The starting design is an 88-residue minibinder of three helices, set against a largely helical surface of its target, a GIY-YIG nuclease family protein from Streptomyces.

Target sequence: MGDRVAGGNFHDRADEPALLYVIRHEGLAALKVGVVGAASREVRLRAHARQGWVTEMVTEFETGRQALQAERAVLGFLRECGATDRLPQREMPQGGYTETVAHADLVDLDGDLLAAIAQAAGRIIRRAHSPLHQWTRNYLAAGEAALDLIDEGHKALARKRLQTLLELGEEMVRHLGPREPQETPASV

Starting design: MSEEEKKKQRELMRRFFELIANIGLAFKELLEIAKKRPEKRESIIKLMRKNKKSMEELVEEISKNDPELKEIFSAQLKEFFKFFLPGE

Predicted structure:
């Protein structure tokens, strides 16, 4: 039954500007990840504030569809980091409990770290043509091909292909991350 | 192994590849924060270690009856985290 009030009606604004927000409730010891149309920003965040939610970060997107994708990515990352608890439905009878992370998982997460996670998701979504996005698509395609090779009994070939592509990804991350002085573009 | 079990295992392996592909950018952003804000470094390392542990559990589930699959996915995981958690 998730957040049907917010999630169920958002399709009408999927092509309009929207934002992803992360809010924290001290009394409930929880985080919530949500999406709202840009025009409804003030109303939505004030309503949450009246219920005790403090805004940790807000990230803007050109479309609601992008914001929903980012929401899914942030919640997925939190889940993979072990943040699987959420508020019970009775503490959020209006909905939205499925987009929450309970207090036990908040000890290691603060607003700056949450902002970093949301910005990473936003960069992936906004930079669909970036070299790292292209590597991501290539790695997923290689993964699918490797599954077929594994099913066919060619596990050594699958391993070799995956290793080669992962090594390429490491090289790409090295070039996109902090640079050593000897890696100046003019001398390459 | 049943057709249902093969389908479930394949889905778990697909999830592993999706995690590798999508988490690298998040970790890159976290490393940039750790450089600019050294007081955040320990919390960032904890997050990366929690993610590594979760993925190790996924590898165990994928490979519980297949030593070759364990070798394949464990090697992928080891190489991925070598960059983000050196010395581990």
């Amino acid at each position: 039954m998730g957040d049907r009030v917010a999630g169920g009606n958002f399709h009408d604004r999927a092509d309009e500007p929207a934002l992803l927000y992360v809010i924290r409730h001290e009394g409930l010891a929880a985080l919530k990840v949500g999406v709202v149309g840009a025009a409804s920003r003030e109303v939505r965040l004030r309503a949450h504030a009246r219920q005790g939610w403090v805004t940790e970060m807000v990230t803007e997107f050109e479309t609601g569809r992008q914001a929903l994708q980012a929401e899914r990515a942030v919640l997925g990352f939190l889940r993979e980091c072990g943040a699987t608890d959420r508020l019970p439905q009775r503490e959020m009878p209006q909905g939205g409990y499925t987009e929450t992370v309970a207090h036990a998982d908040l000890v290691d997460l603060d607003g700056d770290l949450l902002a970093a996670i949301a910005q990473a998701a936003g960069r992936i979504i906004r930079r669909a043509h970036s070299p790292l996005h292209q590597w991501t698509r290539n790695y997923l395609a290689a993964g699918e091909a490797a599954l077929d090779l594994i099913d066919e009994g060619h596990k050594a070939l699958a391993r070799k292909r995956l290793q080669t592509l992962l090594e390429l990804g490491e090289e790409m991350v090295r070039h996109l991350g902090p640079r050593e002085p000897q890696e100046t573009p003019a001398s390459v | 192994m049943s057709e249902e079990e093969k389908k479930k295992q394949r889905e778990l392996m697909r999830r592993f590849f999706e995690l590798i592909a999508n988490i690298g950018l998040a970790f890159k952003e976290l490393l940039e924060i750790a450089k600019k804000r050294p007081e955040k470094r320990e919390s960032i390392i904890k997050l990366m270690r929690k993610n590594k542990k979760s993925m190790e559990e996924l590898v165990e589930e994928i490979s519980k009856n297949d030593p070759e699959l364990k070798e394949i996915f464990s090697a992928q995981l080891k190489e991925f985290f070598k960059f983000f958690l050196p010395g581990e």

The binder's helix 1 runs across the site, meeting target Leu147, Tyr139, Ile124 and Phe77. Helix 2 lies beside target Glu80, Cys81 and Asp112, while helix 3 follows the target from Lys155 to Val173. All structures here are predictions, and every effect on binding is computed from them rather than measured. Each mutant makes replacements in the binder of the running best, initially the starting design.

## Mutant 1: positions 28 and 72

Lys28 to Met in helix 1, together with Ile72 to Gln in helix 3, is predicted to be very harmful. Lys28 originally rests against target Leu176, and Ile72 against target Lys155 and Arg159. The mutant cannot be placed reliably on the target, so there are no new contacts to explain the loss.

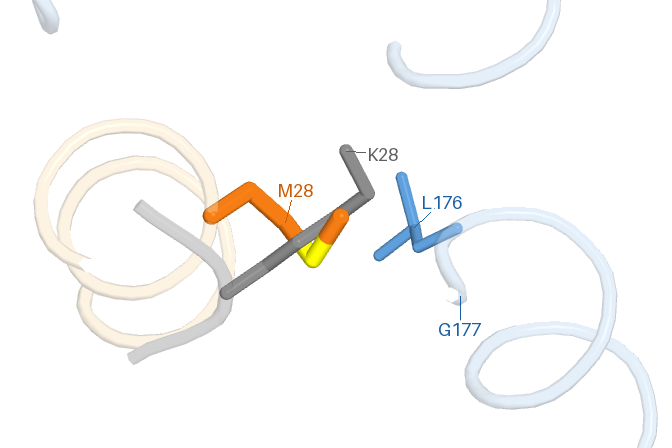
Lys28 to Met near target Leu176 and Gly177, with the old side chain gray, the new one orange and target residues blue. Throughout, dashed lines are the polar contacts of just the one model drawn; the text goes by what most predictions agree on, which may be fewer bonds.

## Mutant 2: positions 24 and 51

Gly24 to Thr in helix 1 and Asn51 to Gln in helix 2 give a large predicted gain. Where glycine has no steady partner, threonine meets target Leu132 and Trp135. Asn51 only grazes target Glu80 and Cys81, whereas the longer glutamine lies against Glu80 and hydrogen-bonds to its backbone. Either the added nonpolar contact or the added reach could contribute. This mutant becomes the running best.

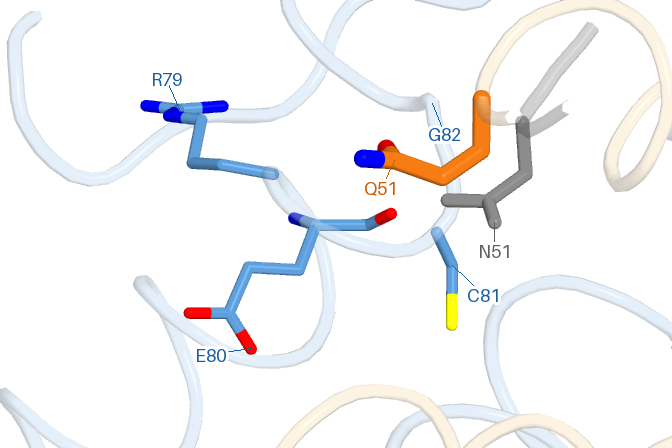
Asn51 to Gln beside target Glu80 and Cys81.

## Mutant 3: positions 13 and 33

Two helix 1 replacements, Met13 to Tyr and Ile33 to Leu, are predicted to diminish binding. Tyrosine keeps methionine's contact with target Leu147. Ile33 fits against target Leu113 and Ala116, but leucine, branching one carbon farther out, merely brushes Leu113. That looser fit is a plausible cause, though the tyrosine may share responsibility.

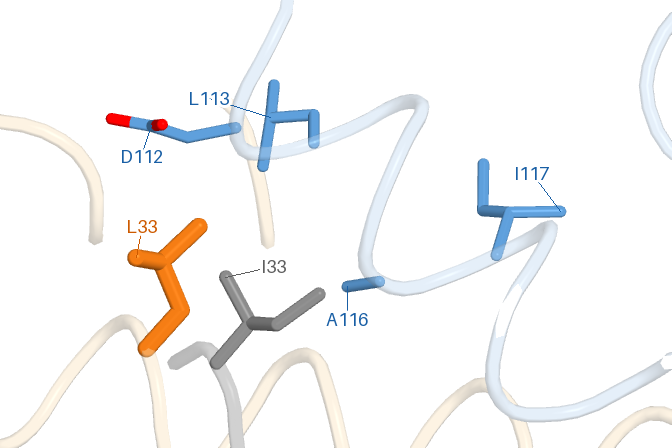
Ile33 to Leu near target Leu113 and Ala116.

## Mutant 4: position 51

Gln51 to Ser is predicted to be harmless, with no advantage, so glutamine stays. The short serine gives up the backbone hydrogen bond to target Glu80 and hardly reaches that residue. The bond therefore seems dispensable, which points indirectly to Thr24 as the main source of the gain in mutant 2.

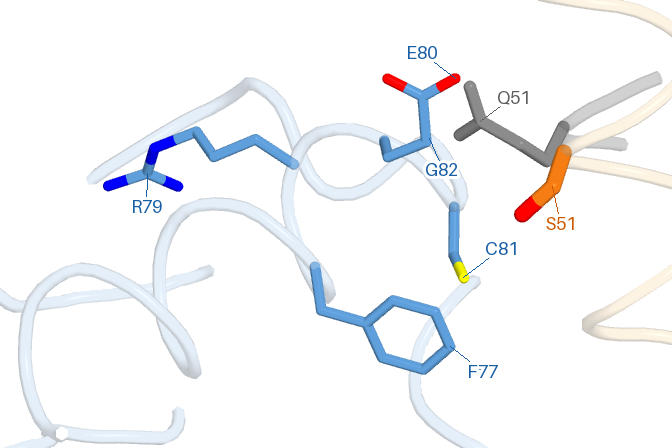
Gln51 to Ser with target Phe77, Glu80 and Cys81.

## Mutant 5: positions 46 and 83

Predicted binding is about unchanged by Lys46 to His in helix 2 with Phe83 to Ile in helix 3. Histidine loses lysine's salt bridge to target Asp108, while isoleucine preserves the ring's contacts with target Glu170 and Val173. Neither the bridge nor the ring appears essential. The running best stands.

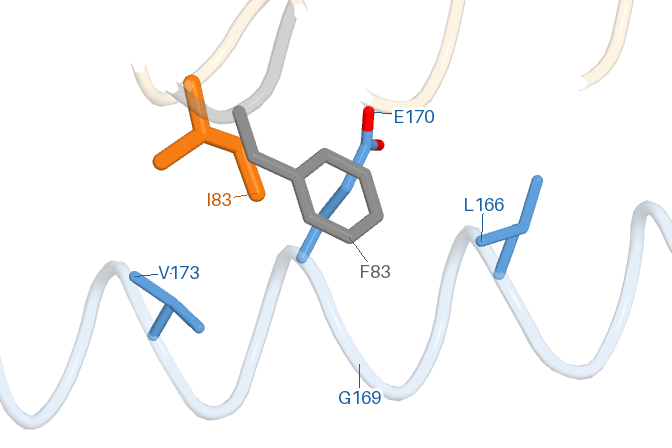
Phe83 to Ile near target Glu170 and Val173.

## Mutant 6: position 26

Ala26 to Leu, in helix 1, is predicted to boost binding greatly. Alanine's methyl group reaches only target Phe77, whereas leucine spans Phe77 and Ile124, probably burying hydrophobic surface between two target helices. Elsewhere, binder Leu47 also meets Phe77, and binder Arg37 and Lys40 form salt bridges with target Asp112. Leu26 is carried forward.

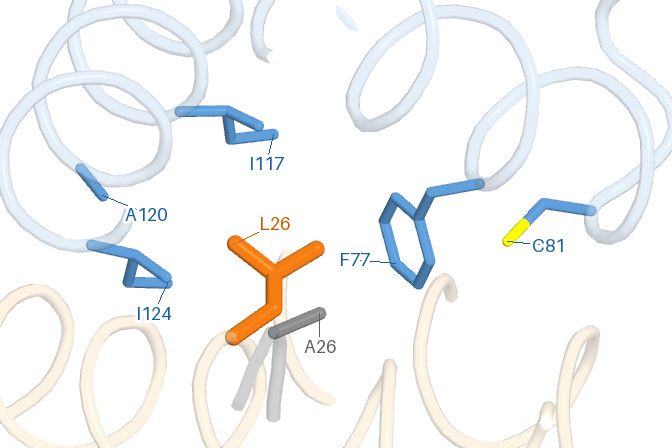
Ala26 to Leu among target Phe77, Ile117, Ala120 and Ile124.

## Mutant 7: position 23

Ile23 to Arg, also in helix 1, is predicted to be helpful. In the running best, isoleucine has no lasting target contact, but arginine lies against target Phe77. Its long side chain and flat, charged tip both suit an aromatic neighbor, which may explain the gain. Binder Gln51 and Gln76 also gain hydrogen bonds to the target. Arg23 joins the running best.

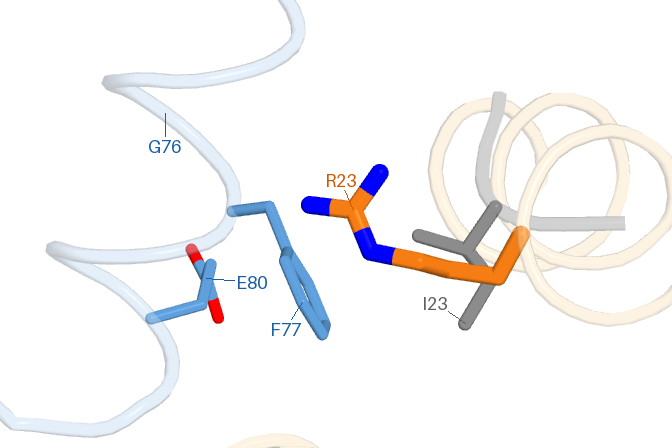
Ile23 to Arg beside target Gly76, Phe77 and Glu80.

## Mutant 8: position 29

Glu29 to Lys in helix 1 brings a large predicted loss. Glutamate sits against target Ala120 and Ile124 and forms a salt bridge with target Arg123; lysine instead touches target Ala116. Reversing the charge likely drives the side chain away from the arginine. The disturbance spreads, as binder Leu26 loses target Ile124 and binder Phe27 loses target Phe77.

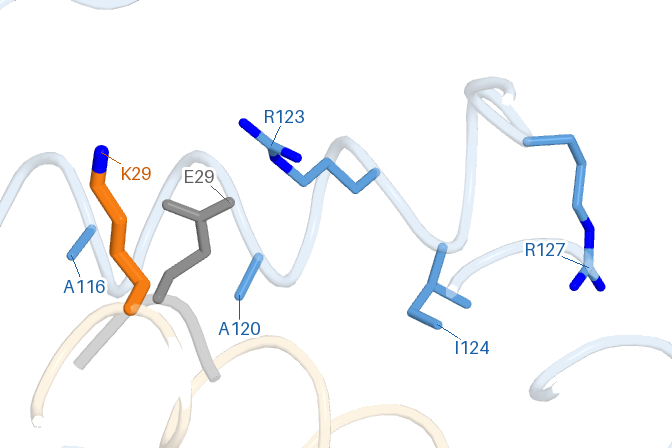
Glu29 to Lys with target Ala116, Ala120, Arg123 and Ile124.

## Mutant 9: positions 40 and 51

In helix 2, Lys40 to Asn and Gln51 to Lys are predicted to diminish binding sharply. Lys40 pairs with target Asp110 and Asp112, salt bridges that a short, neutral asparagine cannot make. Lys51 hydrogen-bonds to the backbone of target Glu80 but lacks glutamine's packing there, and the binder shifts. Lost charge pairing is a reasonable explanation, although the two effects cannot be separated.

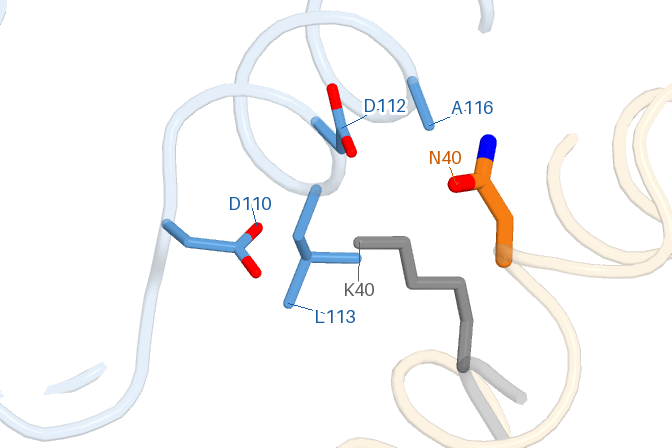
Lys40 to Asn near target Asp110, Asp112 and Leu113.

## Mutant 10: position 50

Lys50 to Arg in helix 2 is predicted to be neutral. Both side chains touch target Cys81; arginine trades target Leu106 for Val107 and adds a salt bridge to target Asp108. The bridge may be worth little, or be offset by contacts lost along binder helix 3. Lysine is retained.

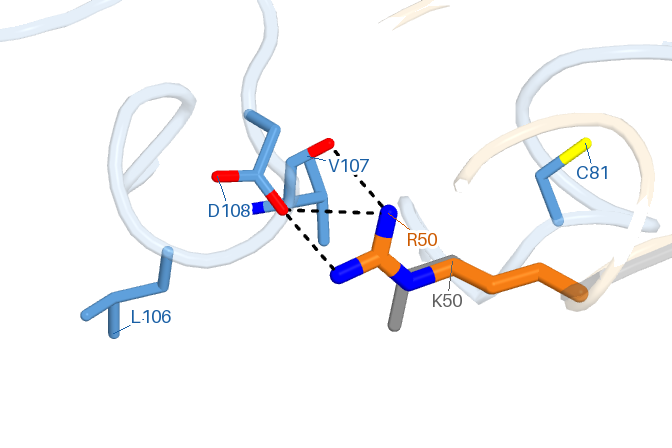
Lys50 to Arg with target Cys81, Leu106, Val107 and Asp108.

## Mutant 11: positions 50 and 68

Combining Lys50 to His with Glu68 to Asp, in helix 3, makes little predicted difference. Histidine keeps target Cys81 and likewise exchanges Leu106 for Val107, while aspartate maintains the salt bridge to target Lys155. Position 50 seems tolerant, and the shorter acid apparently suffices at 68. Neither replacement is kept.

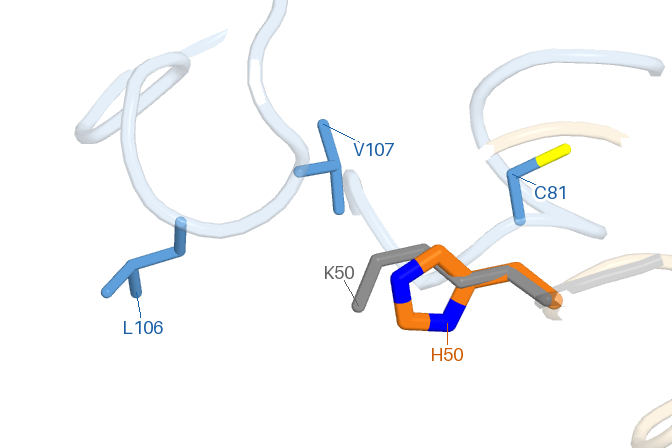
Lys50 to His beside target Cys81, Leu106 and Val107.

## Mutant 12: positions 26 and 72

Leu26 to Phe with Ile72 to Lys is predicted to be harmful. Phenylalanine retains target Phe77 and Ile124 and adds Ala73, Ala120 and Ala121. Lysine leaves isoleucine's partners, target Lys155 and Arg159, for Gln163 and Leu166, and the binder moves. Crowding by the ring or repulsion between positive charges could be responsible. A wider set of contacts at one position does not ensure a better design.

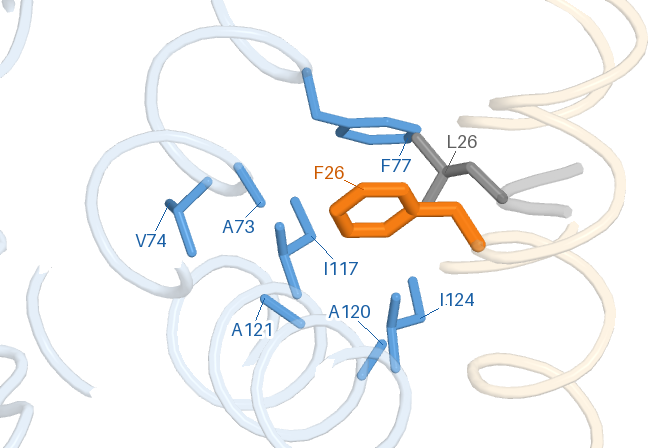
Leu26 to Phe among target Ala73, Phe77, Ala120, Ala121 and Ile124.

## Mutant 13: position 75

Ala75 to Glu in helix 3 yields neither a predicted gain nor a loss. Alanine scarcely reaches target Gln163, while glutamate forms a salt bridge with target Arg159. The neighboring binder Gln76, however, loses its hydrogen bond to the backbone of target Leu162 and its contact with Leu166, perhaps canceling any benefit. Alanine stays.

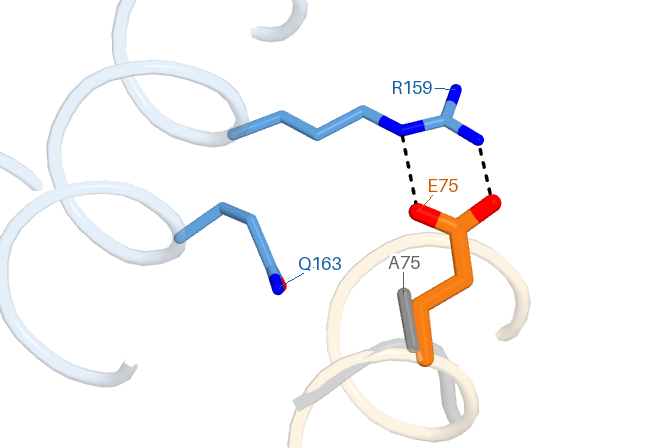
Ala75 to Glu near target Arg159 and Gln163.

## Mutant 14: position 25

Leu25 to Phe in helix 1 is predicted to be very harmful. Leucine nestles among target Ile124, Leu132, His133 and Thr136. The ring leaves Thr136 and extends toward target Ala120 and Arg123, while binder Ala21 and Leu26 lose their contacts with Thr136 and Ile124, respectively. The larger, flatter side chain seems to fit only at its neighbors' expense.

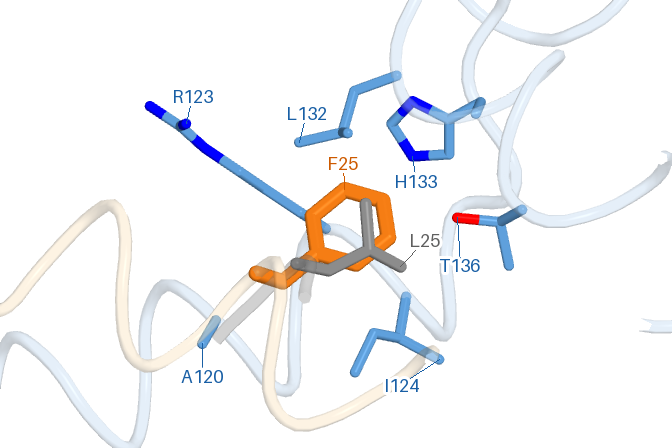
Leu25 to Phe among target Arg123, Ile124, Leu132, His133 and Thr136.

## Mutant 15: position 69

Leu69 to Phe in helix 3 is predicted to be harmless. Leucine touches only target Ile150, and the ring adds Lys155, Arg159 and Leu162. Binder Glu68 and Ile72 meanwhile lose their packing against Lys155, so contact may be redistributed more than increased. The running best is unchanged.

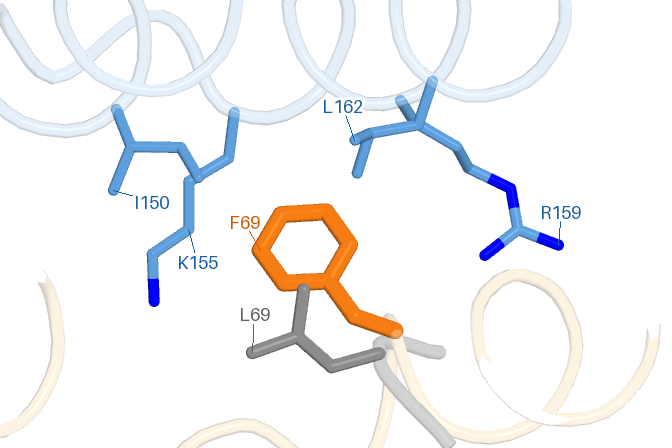
Leu69 to Phe near target Ile150, Lys155, Arg159 and Leu162, with the old binder overlaid on the new pose.

## Mutant 16: positions 37 and 51

Arg37 to Glu, in the loop after helix 1, and Gln51 to Arg produce a large predicted loss. The salt bridge from Arg37 to target Asp112 disappears, leaving glutamate just brushing target Gln119. Arg51 bonds to the backbone of target Glu80 and Cys81, its packing moving from the former to the latter. The binder shifts, and its Arg23 loses target Phe77. An acid near the target's aspartates, a long cation at 51, or both may be at fault.

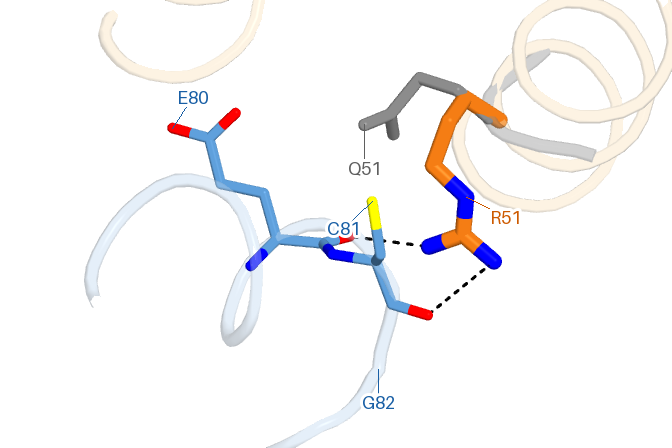
Gln51 to Arg near target Glu80, Cys81 and Gly82, with the old binder overlaid on the new pose.

## Mutant 17: positions 21 and 23

Ala21 to Asn and Arg23 to Phe, both in helix 1, are predicted to diminish binding. Asparagine keeps alanine's partners, target Thr136 and Leu140. Phenylalanine keeps target Phe77 and adds Gly76 and Glu80, while binder Gln51 loses its hydrogen bond to Glu80. The contacts offer no clear cause; a polar group beside Leu140, or the removal of positive charge near Glu80, might be costly.

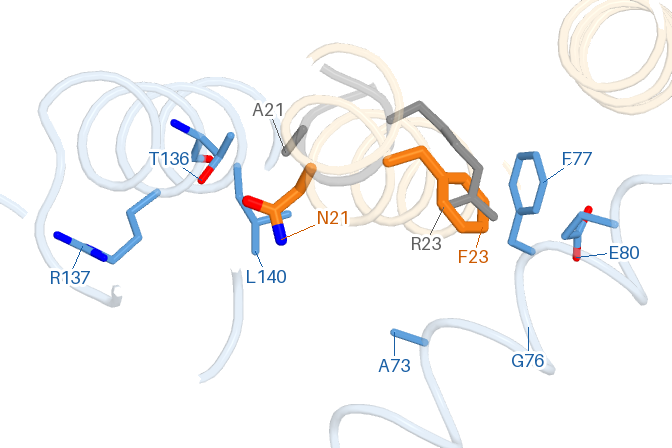
Ala21 to Asn and Arg23 to Phe with target Phe77, Glu80, Thr136 and Leu140.

## Mutant 18: positions 10 and 32

Arg10 to Lys and Glu32 to Lys, in helix 1, leave predicted binding much the same, although the binder shifts. Lys10 retains target Leu147 and the salt bridge to Asp151, losing the one to Asp148. Position 32 goes from grazing target Gly177 to having no steady partner, which probably explains why it tolerates charge reversal. Neither replacement is adopted.

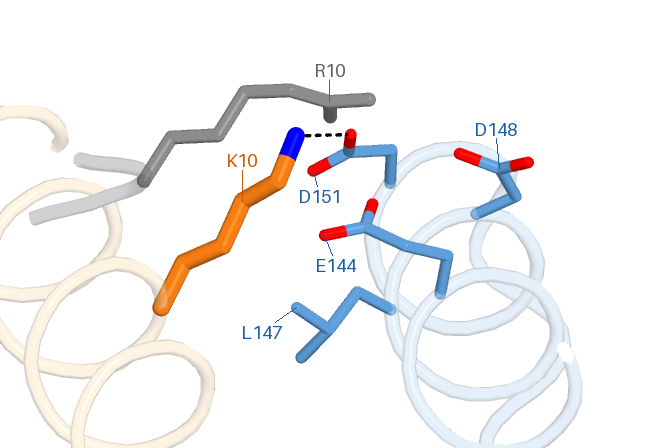
Arg10 to Lys near target Leu147, Asp148 and Asp151.

## The final design and its interface

The overall best is mutant 7, carrying Ile23 to Arg, Gly24 to Thr, Ala26 to Leu and Asn51 to Gln. Its interface is confidently modelled, and its predicted gain over the start is large.

Final design: MSEEEKKKQRELMRRFFELIANRTLLFKELLEIAKKRPEKRESIIKLMRKQKKSMEELVEEISKNDPELKEIFSAQLKEFFKFFLPGE

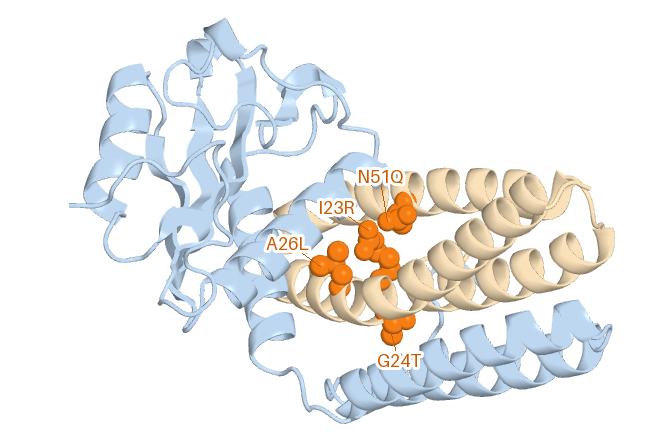
The final complex, with the target pale blue, the binder pale orange and side chains that differ from the start as orange spheres.

For this target, the predictions favor a closely fitted middle of binder helix 1: arginine at 23 against target Phe77, leucine at 26 spanning Phe77 and Ile124, leucine at 25 between Ile124 and Thr136, and probably threonine at 24 against Leu132 and Trp135. Around this center they favor complementary charges, most clearly binder Glu29 opposite target Arg123. Paired replacements suggest, less firmly, keeping binder Arg37 and Lys40 by the target's aspartates, and isoleucine at 33 and 72.

The predictions argue against phenylalanine at 25 and lysine at 29. Long cations at 51 and polar residues at 72 are also suspect, though each appears only alongside another replacement. Binder positions 10, 32, 46, 50, 68, 69, 75 and 83 tolerate the replacements tried, but extra salt bridges or bulk there bring no predicted gain.